The target is an antibiotic biosynthesis monooxygenase from Actinomycetes.

Target sequence: MTAVTLMMLARIPEDGLPAFDTYENTVLPLLARYRGTLERRLRGTDDRTEIHLITFASEADYQAYRKDPERLAAAPGLQASRAEVEVFTVRDLG

Starting nanobody, numbered sequentially along the chain: QVQLVESGGGSVQAGGSLRLSCAASGQILGILALGWFRQAPGKEREGVAALYTDDGKTYYADSVKGRFTVSLDNAKNTVYLQMNSLKPEDTALYYCAASNRLFRGKLGESKFRYWGQGTQVTVSA

Modelled complex:
Amino acid sequence: MTAVTLMMLARIPEDGLPAFDTYENTVLPLLARYRGTLERRLRGTDDRTEIHLITFASEADYQAYRKDPERLAAAPGLQASRAEVEVFTVRDLG
Amino acid sequence: QVQLVESGGGSVQAGGSLRLSCAASGQILGILALGWFRQAPGKEREGVAALYTDDGKTYYADSVKGRFTVSLDNAKNTVYLQMNSLKPEDTALYYCAASNRLFRGKLGESKFRYWGQGTQVTVSA
């Protein structure tokens, strides 16, 4: 089983920040169910971007997190924020 | 890198069926959608169908609804496009595509980061 690291990049419209924050407060605690760790959470100083660095103990853990029923039920809130989200698989270069 | 390899194209008479396959490999964990686009000679590439990898929901262009079905075999990391009731207007080079962006609705090329080389589908009258 190989640990995996992902980077999430979100671009958040100014009027979408409250909905985005509500979504994040709902779904980030769920990471622990799947041996996931939020290593860094960074927000741009103008509140228009956010970056997560997240590690899971395995690929299966990451996929289970994605399919968590509470996470999926929260998806409409993320949609309401109109945040643009990209996900990357990354490796740590030191 | 994500590698996408299409297969299953060919020639068929109108009314016939074909099933396209697209095997995905490489760093596929960041992929949030898998889809099919097509490009007919002299036309812009257009979105045909997609499947979202988190909840399995699908999207179809109006021109193919009811005739085409997209599906995913997670064990093989292979997405399929079953094309039934084919028409000459479906003649095109068909591309598999993958997205690392979260979106729903109409398929835009700019939403998709990774592309296959395409497989030809020819439907004769």
């Amino acid at each position: 089983m190989t640990a995996v690291t992902l980077m999430m990049l979100a671009r958040i419209p100014e009027d979408g920040l409250p909905a985005f924050d509500t979504y994040e407060n709902t779904v980030l605690p769920l990471l622990a169910r799947y041996r996931g760790t939020l290593e860094r959470r960074l927000r741009g100083t103008d509140d228009r971007t956010e970056i997560h660095l997240i590690t899971f103990a395995s690929e299966a853990d990451y996929q289970a997190y994605r399919k968590d029923p509470e996470r999926l039920a929260a998806a409409p809130g993320l949609q309401a924020s109109r945040a643009e989200v990209e996900v990357f698989t990354v490796r740590d270069l030191g | 890198q994500v590698q996408l390899v299409e297969s299953g194209g060919g020639s068929v008479q109108a009314g016939g069926s074909l099933r396209l396959s697209c095997a995905a490999s490489g760093q596929i964990l960041g992929i949030l959608a898998l889809g099919w686009f097509r490009q007919a000679p002299g036309k812009e590439r257009e979105g045909v169908a997609a499947l979202y990898t988190d909840d399995g929901k699908t999207y179809y262009a109006d021109s193919v609804k009811g005739r085409f079905t997209v599906s995913l075999d997670n064990a093989k990391n292979t997405v399929y496009l079953q094309m039934n009731s084919l028409k000459p207007e479906d003649t095109a080079l068909y591309y598999c595509a993958a997205s690392n962006r979260l979106f729903r609705g109409k398929l835009g090329e700019s939403k998709f980061r990774y592309w296959g080389q395409g497989t030809q589908v020819t439907v004769s009258a």

All structures and outcomes below are computed predictions, not measurements, and real binding may differ.

## Round 1

Leu32Asp + Asn100Tyr + Arg101Ile alters the binder's CDR1 and CDR3 loops. Leu32 grazes target Tyr62, Arg66 and Val87, Asn100 hydrogen-bonds to the backbone of target Val87, and Arg101 rests against target Glu86. Swapped into the starting design, these mutations impair predicted binding.

Asp32 forms a salt bridge with target Arg66, but Tyr100 loses the bonds to the target strand, which probably outweighs that gain. The starting sequence remains the working design.

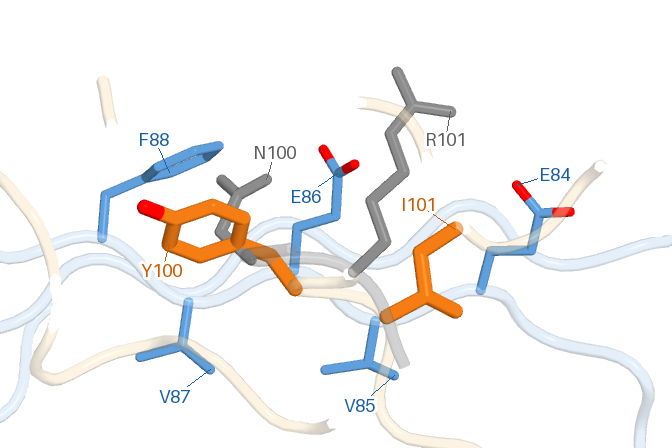
Arg101Ile and Asn100Tyr beside target Glu84 to Phe88, with old side chains gray, new ones orange and target residues blue. Throughout, dashed lines are the polar contacts of just the one model drawn; the text goes by what most predictions agree on, which may be fewer bonds.

## Round 2

Asp54Tyr replaces a CDR2 residue that lies against Leu72 in a target helix. For this mutation, predicted binding is lower.

Tyr54 contacts target Ala75 and makes a backbone hydrogen bond to Arg71. These contacts may not repay the loss of a negative charge near target Arg66 and Arg71.

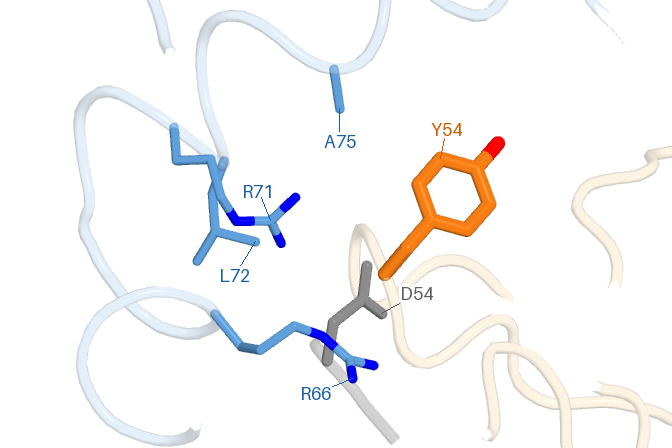
Asp54Tyr with target Arg66, Arg71, Leu72 and Ala75.

## Round 3

Thr53Ser + Arg101Ile + Leu102Arg + Arg113Gly spans CDR2 and CDR3. Thr53 hydrogen-bonds to target Arg66, Arg101 contacts target Glu86, and Arg113 brushes target Phe88. Leu102 sits against target Leu78 and Val85 and pairs with the Val85 backbone. The variant is predicted to bind far less tightly than the working design.

No reliable binding arrangement emerges. A charge in the hydrophobic site of Leu102 is a plausible but unconfirmed cause.

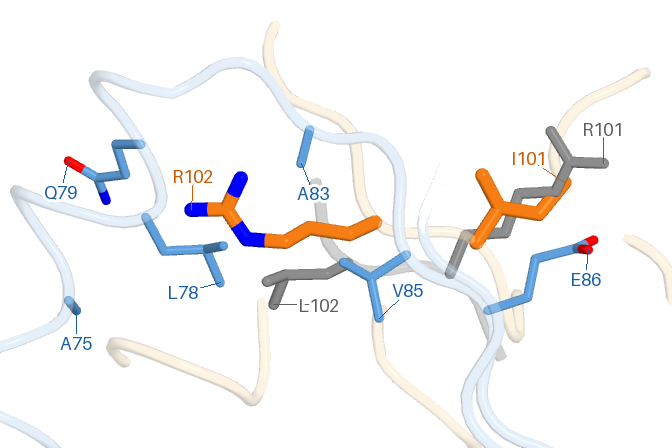
Leu102Arg and Arg101Ile with target Leu78, Gln79, Val85 and Glu86.

## Round 4

Tyr52Gly removes a CDR2 ring that has no consistent contact with the target. The mutation merits attention because it improves predicted binding, and it is carried forward.

Gly52 also lacks a stable contact, but binder Asp54 trades its contact with target Leu72 for salt bridges to Arg66 and Arg71. Binder Phe103 gains a backbone hydrogen bond to target Gln79. Removing the ring may let the loops settle differently.

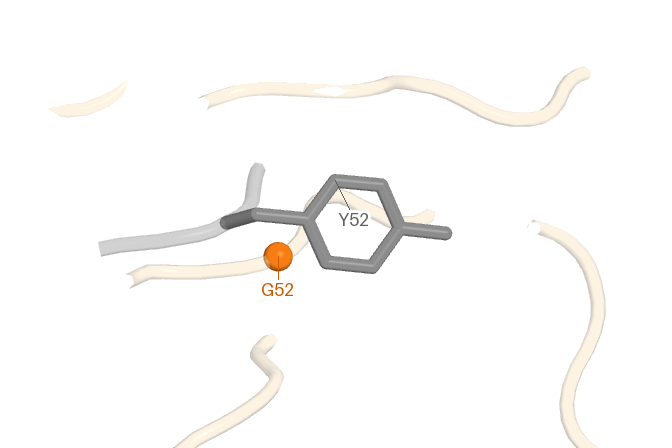
Tyr52Gly, with no target residue near enough to be drawn.

## Round 5

Leu29Ile + Asp54Glu + Leu102Asn affects all three loops. Leu29 lies against target Val4, Glu59 and Tyr62, Asp54 bridges the two target arginines, and Leu102 covers target Leu78 and Val85. With the working design as the baseline, the set sharply lowers predicted affinity.

The binder shifts and loses its hydrogen bonds to target Gln79. Glu54 keeps both salt bridges, but Ile29 loses a backbone bond to target Tyr62, and Asn102 leaves target Leu78 while bonding to the strand backbone. Lost hydrophobic contact may contribute.

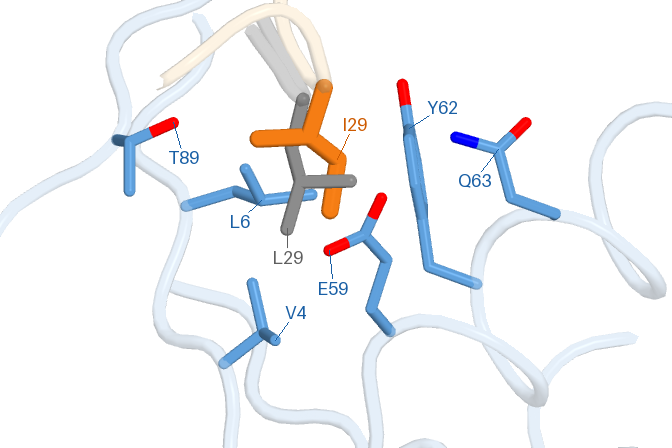
Leu29Ile with target Val4, Glu59, Tyr62 and Thr89.

## Round 6

Gln27Gly + Arg101Asn + Phe103Tyr changes CDR1 and CDR3. Gln27 grazes target Thr89, Arg101 forms a salt bridge with target Glu84 and contacts Glu86, and Phe103 has a backbone bond to target Gln79. When these mutations are made, predicted binding goes down.

Asn101 still meets Glu86 but cannot supply the salt bridge, and Tyr103 loses the Gln79 bond. Either loss could matter.

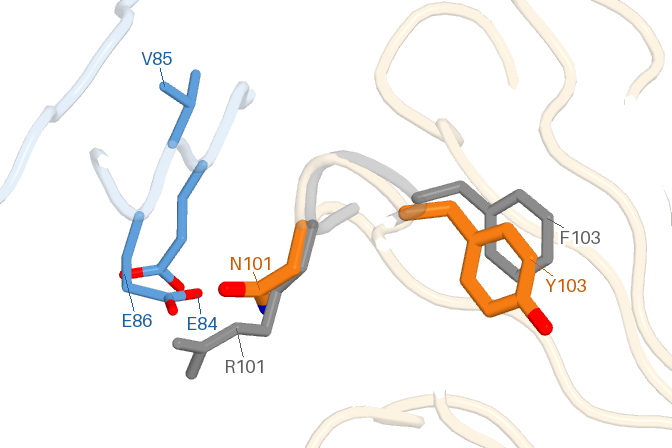
Arg101Asn and Phe103Tyr with target Glu84, Val85 and Glu86.

## Round 7

Leu32Phe + Thr53Ile + Arg101Lys + Arg113Gln mostly involves residues facing the target strand. Leu32 contacts target Val87, Arg101 engages target Glu84 and Glu86, and Arg113 skims target Glu86 and Phe88. Thr53 bonds to target Arg66. Introduced into the working design, the set impairs predicted binding.

Lys101 moves its salt bridge to Glu86, Ile53 loses the Arg66 bond, and binder Asn100 loses its bonds to Val87. Disrupted strand pairing probably outweighs new hydrogen bonds from CDR1.

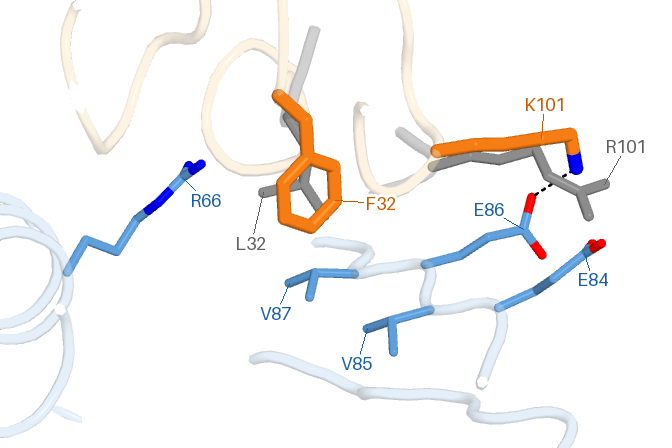
Arg101Lys and Leu32Phe with target Arg66 and Glu84 to Val87.

## Round 8

Leu29Phe + Gly30Ile + Thr53Val + Arg104Gln reaches all three loops. Leu29 contacts target Val4, Glu59 and Tyr62, Gly30 grazes target Val87 and Thr89, Thr53 bonds to target Arg66, and Arg104 bonds to target Gln79 and Ala83. For this set, predicted binding is higher, and it becomes the working design.

Phe29 additionally reaches target Gln63 and Thr89, and both it and binder Ile31 make backbone hydrogen bonds to Arg66. Ile30 and Val53 touch the target only lightly, and Gln104 keeps just the Ala83 bond. The ring may fill its site better, although no mutation here is tested alone.

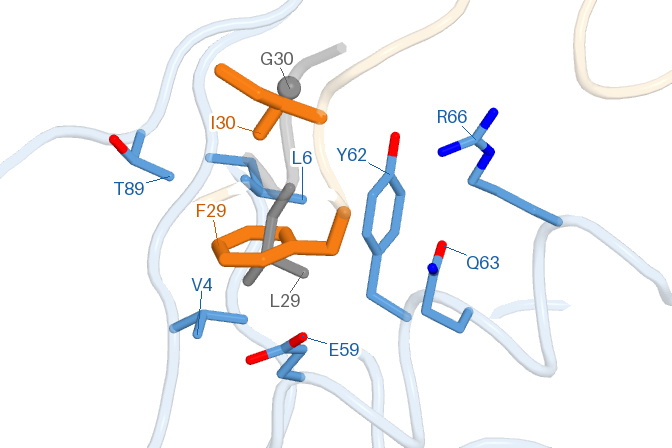
Leu29Phe and Gly30Ile with target Val4, Glu59, Tyr62, Gln63, Arg66 and Thr89.

## Round 9

Gln27Thr + Phe29Leu + Leu32Tyr + Asn100Phe centers on CDR1. Gln27 skims target Thr89, Phe29 occupies the site around target Tyr62, Leu32 brushes target Arg66 and Val87, and Asn100 bonds to Val87. The variant is expected to bind far less tightly than the working design.

Tyr32 gains a hydrogen bond to Tyr62, but Leu29 no longer reaches target Val4. Phe100 keeps the backbone pairing while losing the side-chain bond to Val87. Both losses plausibly contribute.

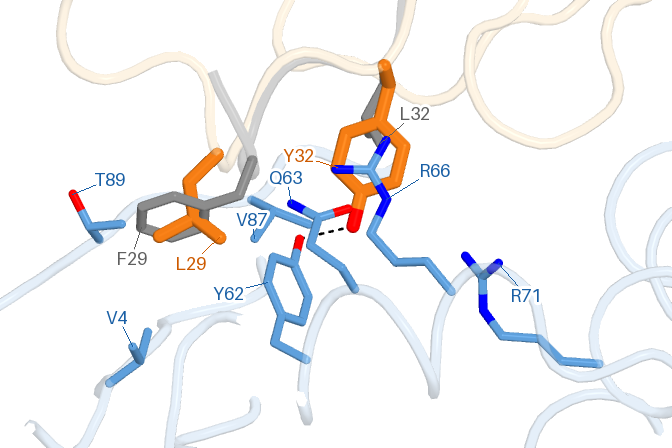
Phe29Leu and Leu32Tyr with target Val4, Tyr62, Gln63, Arg66 and Val87.

## Round 10

Phe29Trp + Phe103Tyr + Arg113Tyr introduces aromatics with polar groups. Phe29 sits by target Val4 and Tyr62, Phe103 bonds to target Gln79, and Arg113 now forms a salt bridge with target Glu86. The set is notable because it severely impairs predicted binding.

Trp29 adds contact with target Leu6 and a hydrogen bond to Glu59. However, Tyr103 loses the Gln79 bond, and Tyr113 replaces the salt bridge with a hydrogen bond. These losses, or crowding by tryptophan, may be responsible.

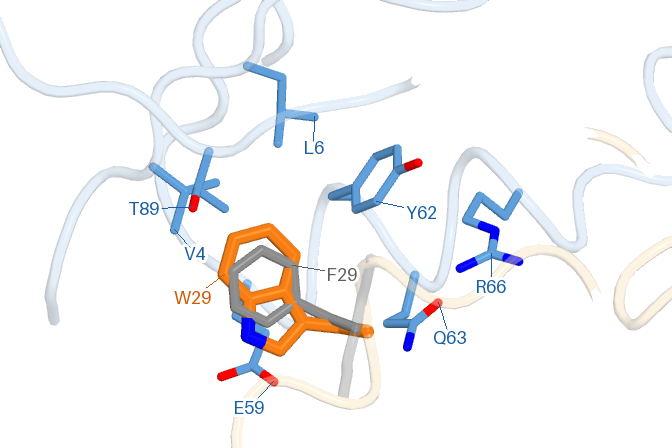
Phe29Trp with target Val4, Leu6, Glu59, Tyr62 and Gln63.

## Round 11

Asp54Glu lengthens the CDR2 side chain that bridges target Arg66 and Arg71. Relative to the working design, it lowers predicted affinity.

Glu54 retains both salt bridges and also leans on Arg66, so the contacts do not explain the decline. The longer, more flexible side chain may cost more to hold in place.

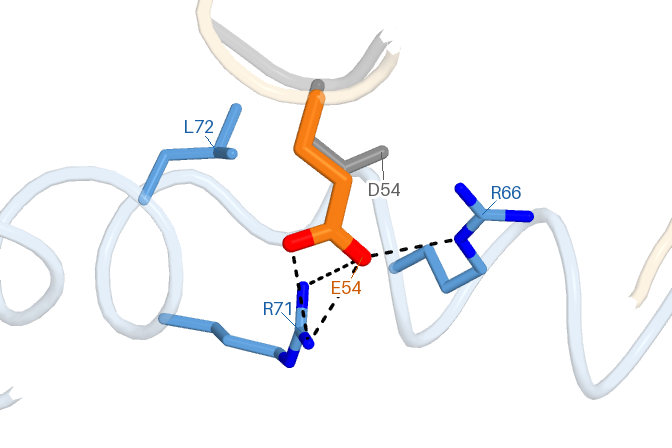
Asp54Glu with target Arg66, Arg71 and Leu72.

## Round 12

Asp54Trp puts a large neutral ring in place of the acid paired with the same target arginines. When this mutation is made, predicted binding drops steeply.

Trp54 lies against target Arg71, but both salt bridges disappear. This positively charged patch appears to need a complementary charge more than added bulk.

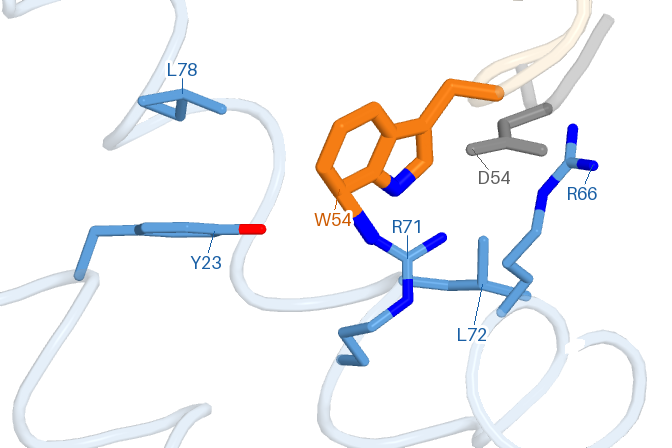
Asp54Trp with target Tyr23, Arg66, Arg71, Leu72 and Leu78.

## Round 13

Ala33Ile + Gly52Lys + Gly108Asp changes one residue in each loop, none in regular contact with the target. Swapped into the working design, the set boosts predicted binding and is retained.

Only Lys52 reaches the target, grazing Gln79. Binder Gln27 gains a hydrogen bond to target Thr89, while Phe103 and Gln104 exchange their earlier bonds for contacts with target Glu84. Binder Leu102 loses its packing against target Val85. The benefit is probably indirect, through loop shape, and cannot be assigned to one mutation.

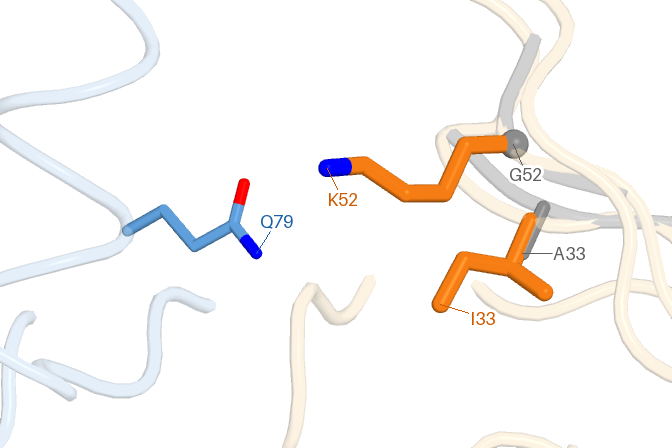
Gly52Lys and Ala33Ile with target Gln79.

## Round 14

Leu102Gly removes the side chain of a CDR3 residue whose remaining contact is backbone pairing with target Val85. For this mutation, predicted binding is lower.

The pairing survives, but binder Gln104 loses its backbone bond to target Glu84. Glycine may loosen the loop and leave the nearby hydrophobic surface less covered.

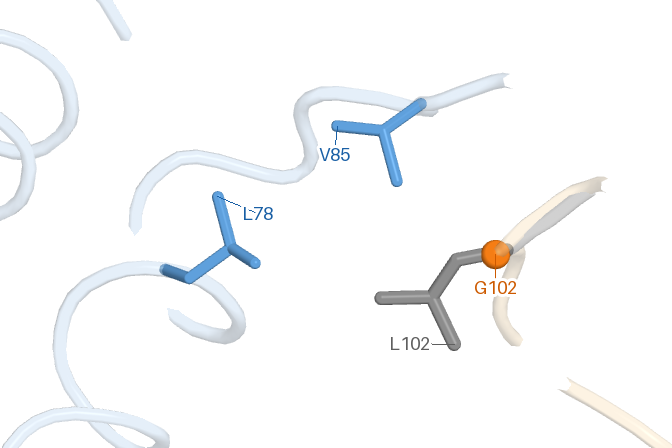
Leu102Gly with target Leu78 and Val85.

## Round 15

Leu32Ile + Val53Ile + Leu102Ile + Phe103Tyr is chemically conservative. Leu32 and Val53 brush target Arg66, Leu102 pairs with target Val85, and Phe103 rests on target Glu84. The variant is predicted to bind less tightly than the working design.

Ile102 gains packing against target Leu78 and Val85, yet binder Gln104 again loses its Glu84 bond. A subtle change in loop geometry may offset the added packing.

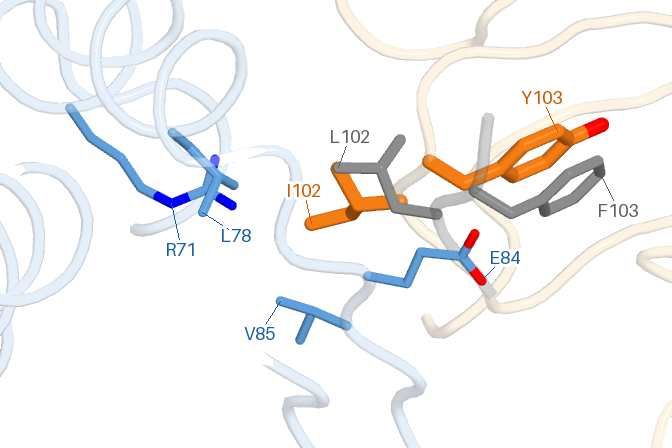
Leu102Ile and Phe103Tyr with target Arg71, Leu78, Glu84 and Val85.

## Round 16

Leu32Ile + Leu102Glu + Phe103Leu revisits residues that touch target Arg66, Val85 and Glu84, respectively. The set is of interest because it greatly impairs predicted binding.

Glu102 keeps the backbone pairing, but Leu103 has no lasting contact and binder Gln104 loses its Glu84 bond. A negative charge is probably ill suited to a site near hydrophobic Val85 and acidic Glu84.

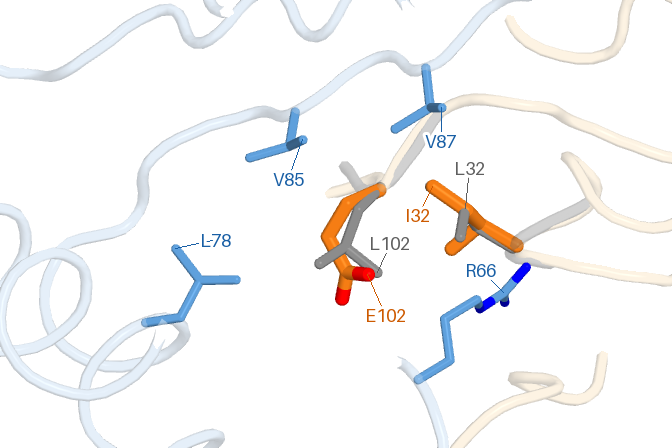
Leu102Glu and Leu32Ile with target Arg66, Leu78, Val85 and Val87.

## Round 17

Arg101Ala + Leu102Met + Phe103Asn + Lys111Arg is confined to CDR3. Arg101 contacts target Glu86 near the like-charged target Arg11, and Leu102 pairs with target Val85. Phe103 rests on target Glu84, which forms a salt bridge with Lys111. With the working design as the baseline, the set lowers predicted affinity.

The charge repulsion is gone and the other contacts persist, so they offer no clear explanation.

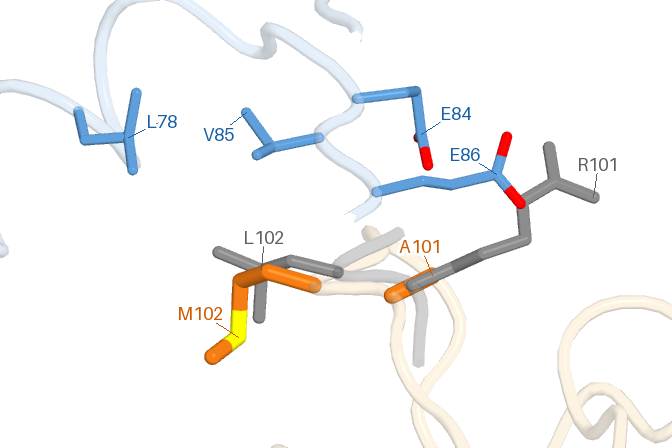
Leu102Met and Arg101Ala with target Leu78, Glu84, Val85 and Glu86.

## Final design

The best design comes from round 13 and is predicted to bind far better than the start. It carries Leu29Phe + Gly30Ile + Ala33Ile + Tyr52Lys + Thr53Val + Arg104Gln + Gly108Asp.

Final sequence: QVQLVESGGGSVQAGGSLRLSCAASGQIFIILILGWFRQAPGKEREGVAALKVDDGKTYYADSVKGRFTVSLDNAKNTVYLQMNSLKPEDTALYYCAASNRLFQGKLDESKFRYWGQGTQVTVSA

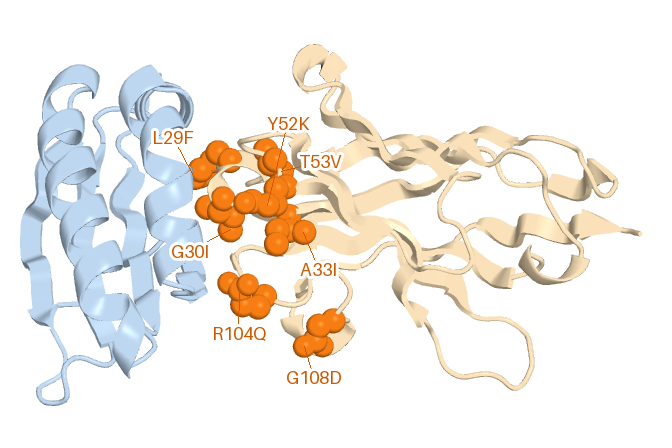
The final complex, with the target pale blue, the binder pale orange and side chains that differ from the start as orange spheres.

The predictions favor a binder anchored through all three loops. In CDR1, they favor phenylalanine at 29, set among target Val4, Glu59, Tyr62, Gln63 and Thr89, with backbone bonds from positions 29 and 31 to target Arg66. In CDR2, they favor the short acid Asp54 between target Arg66 and Arg71, with glycine or lysine at 52 in place of tyrosine.

CDR3 is modelled along the target strand, where Asn100 and Leu102 pair with target Val87 and Val85. Arg101 lies against target Glu86, while aromatic Phe103, a backbone bond from Gln104 and positively charged Lys111 engage target Glu84.

Single mutations argue against a longer or aromatic residue at binder position 54 and against glycine at 102. Less directly, combined mutations suggest avoiding aromatics at 100, charged or polar residues at 102, and replacement of Arg101 or Phe103. Overall, the predictions favor preserving the strand pairing and the Asp54 salt bridges over adding contacts at their expense.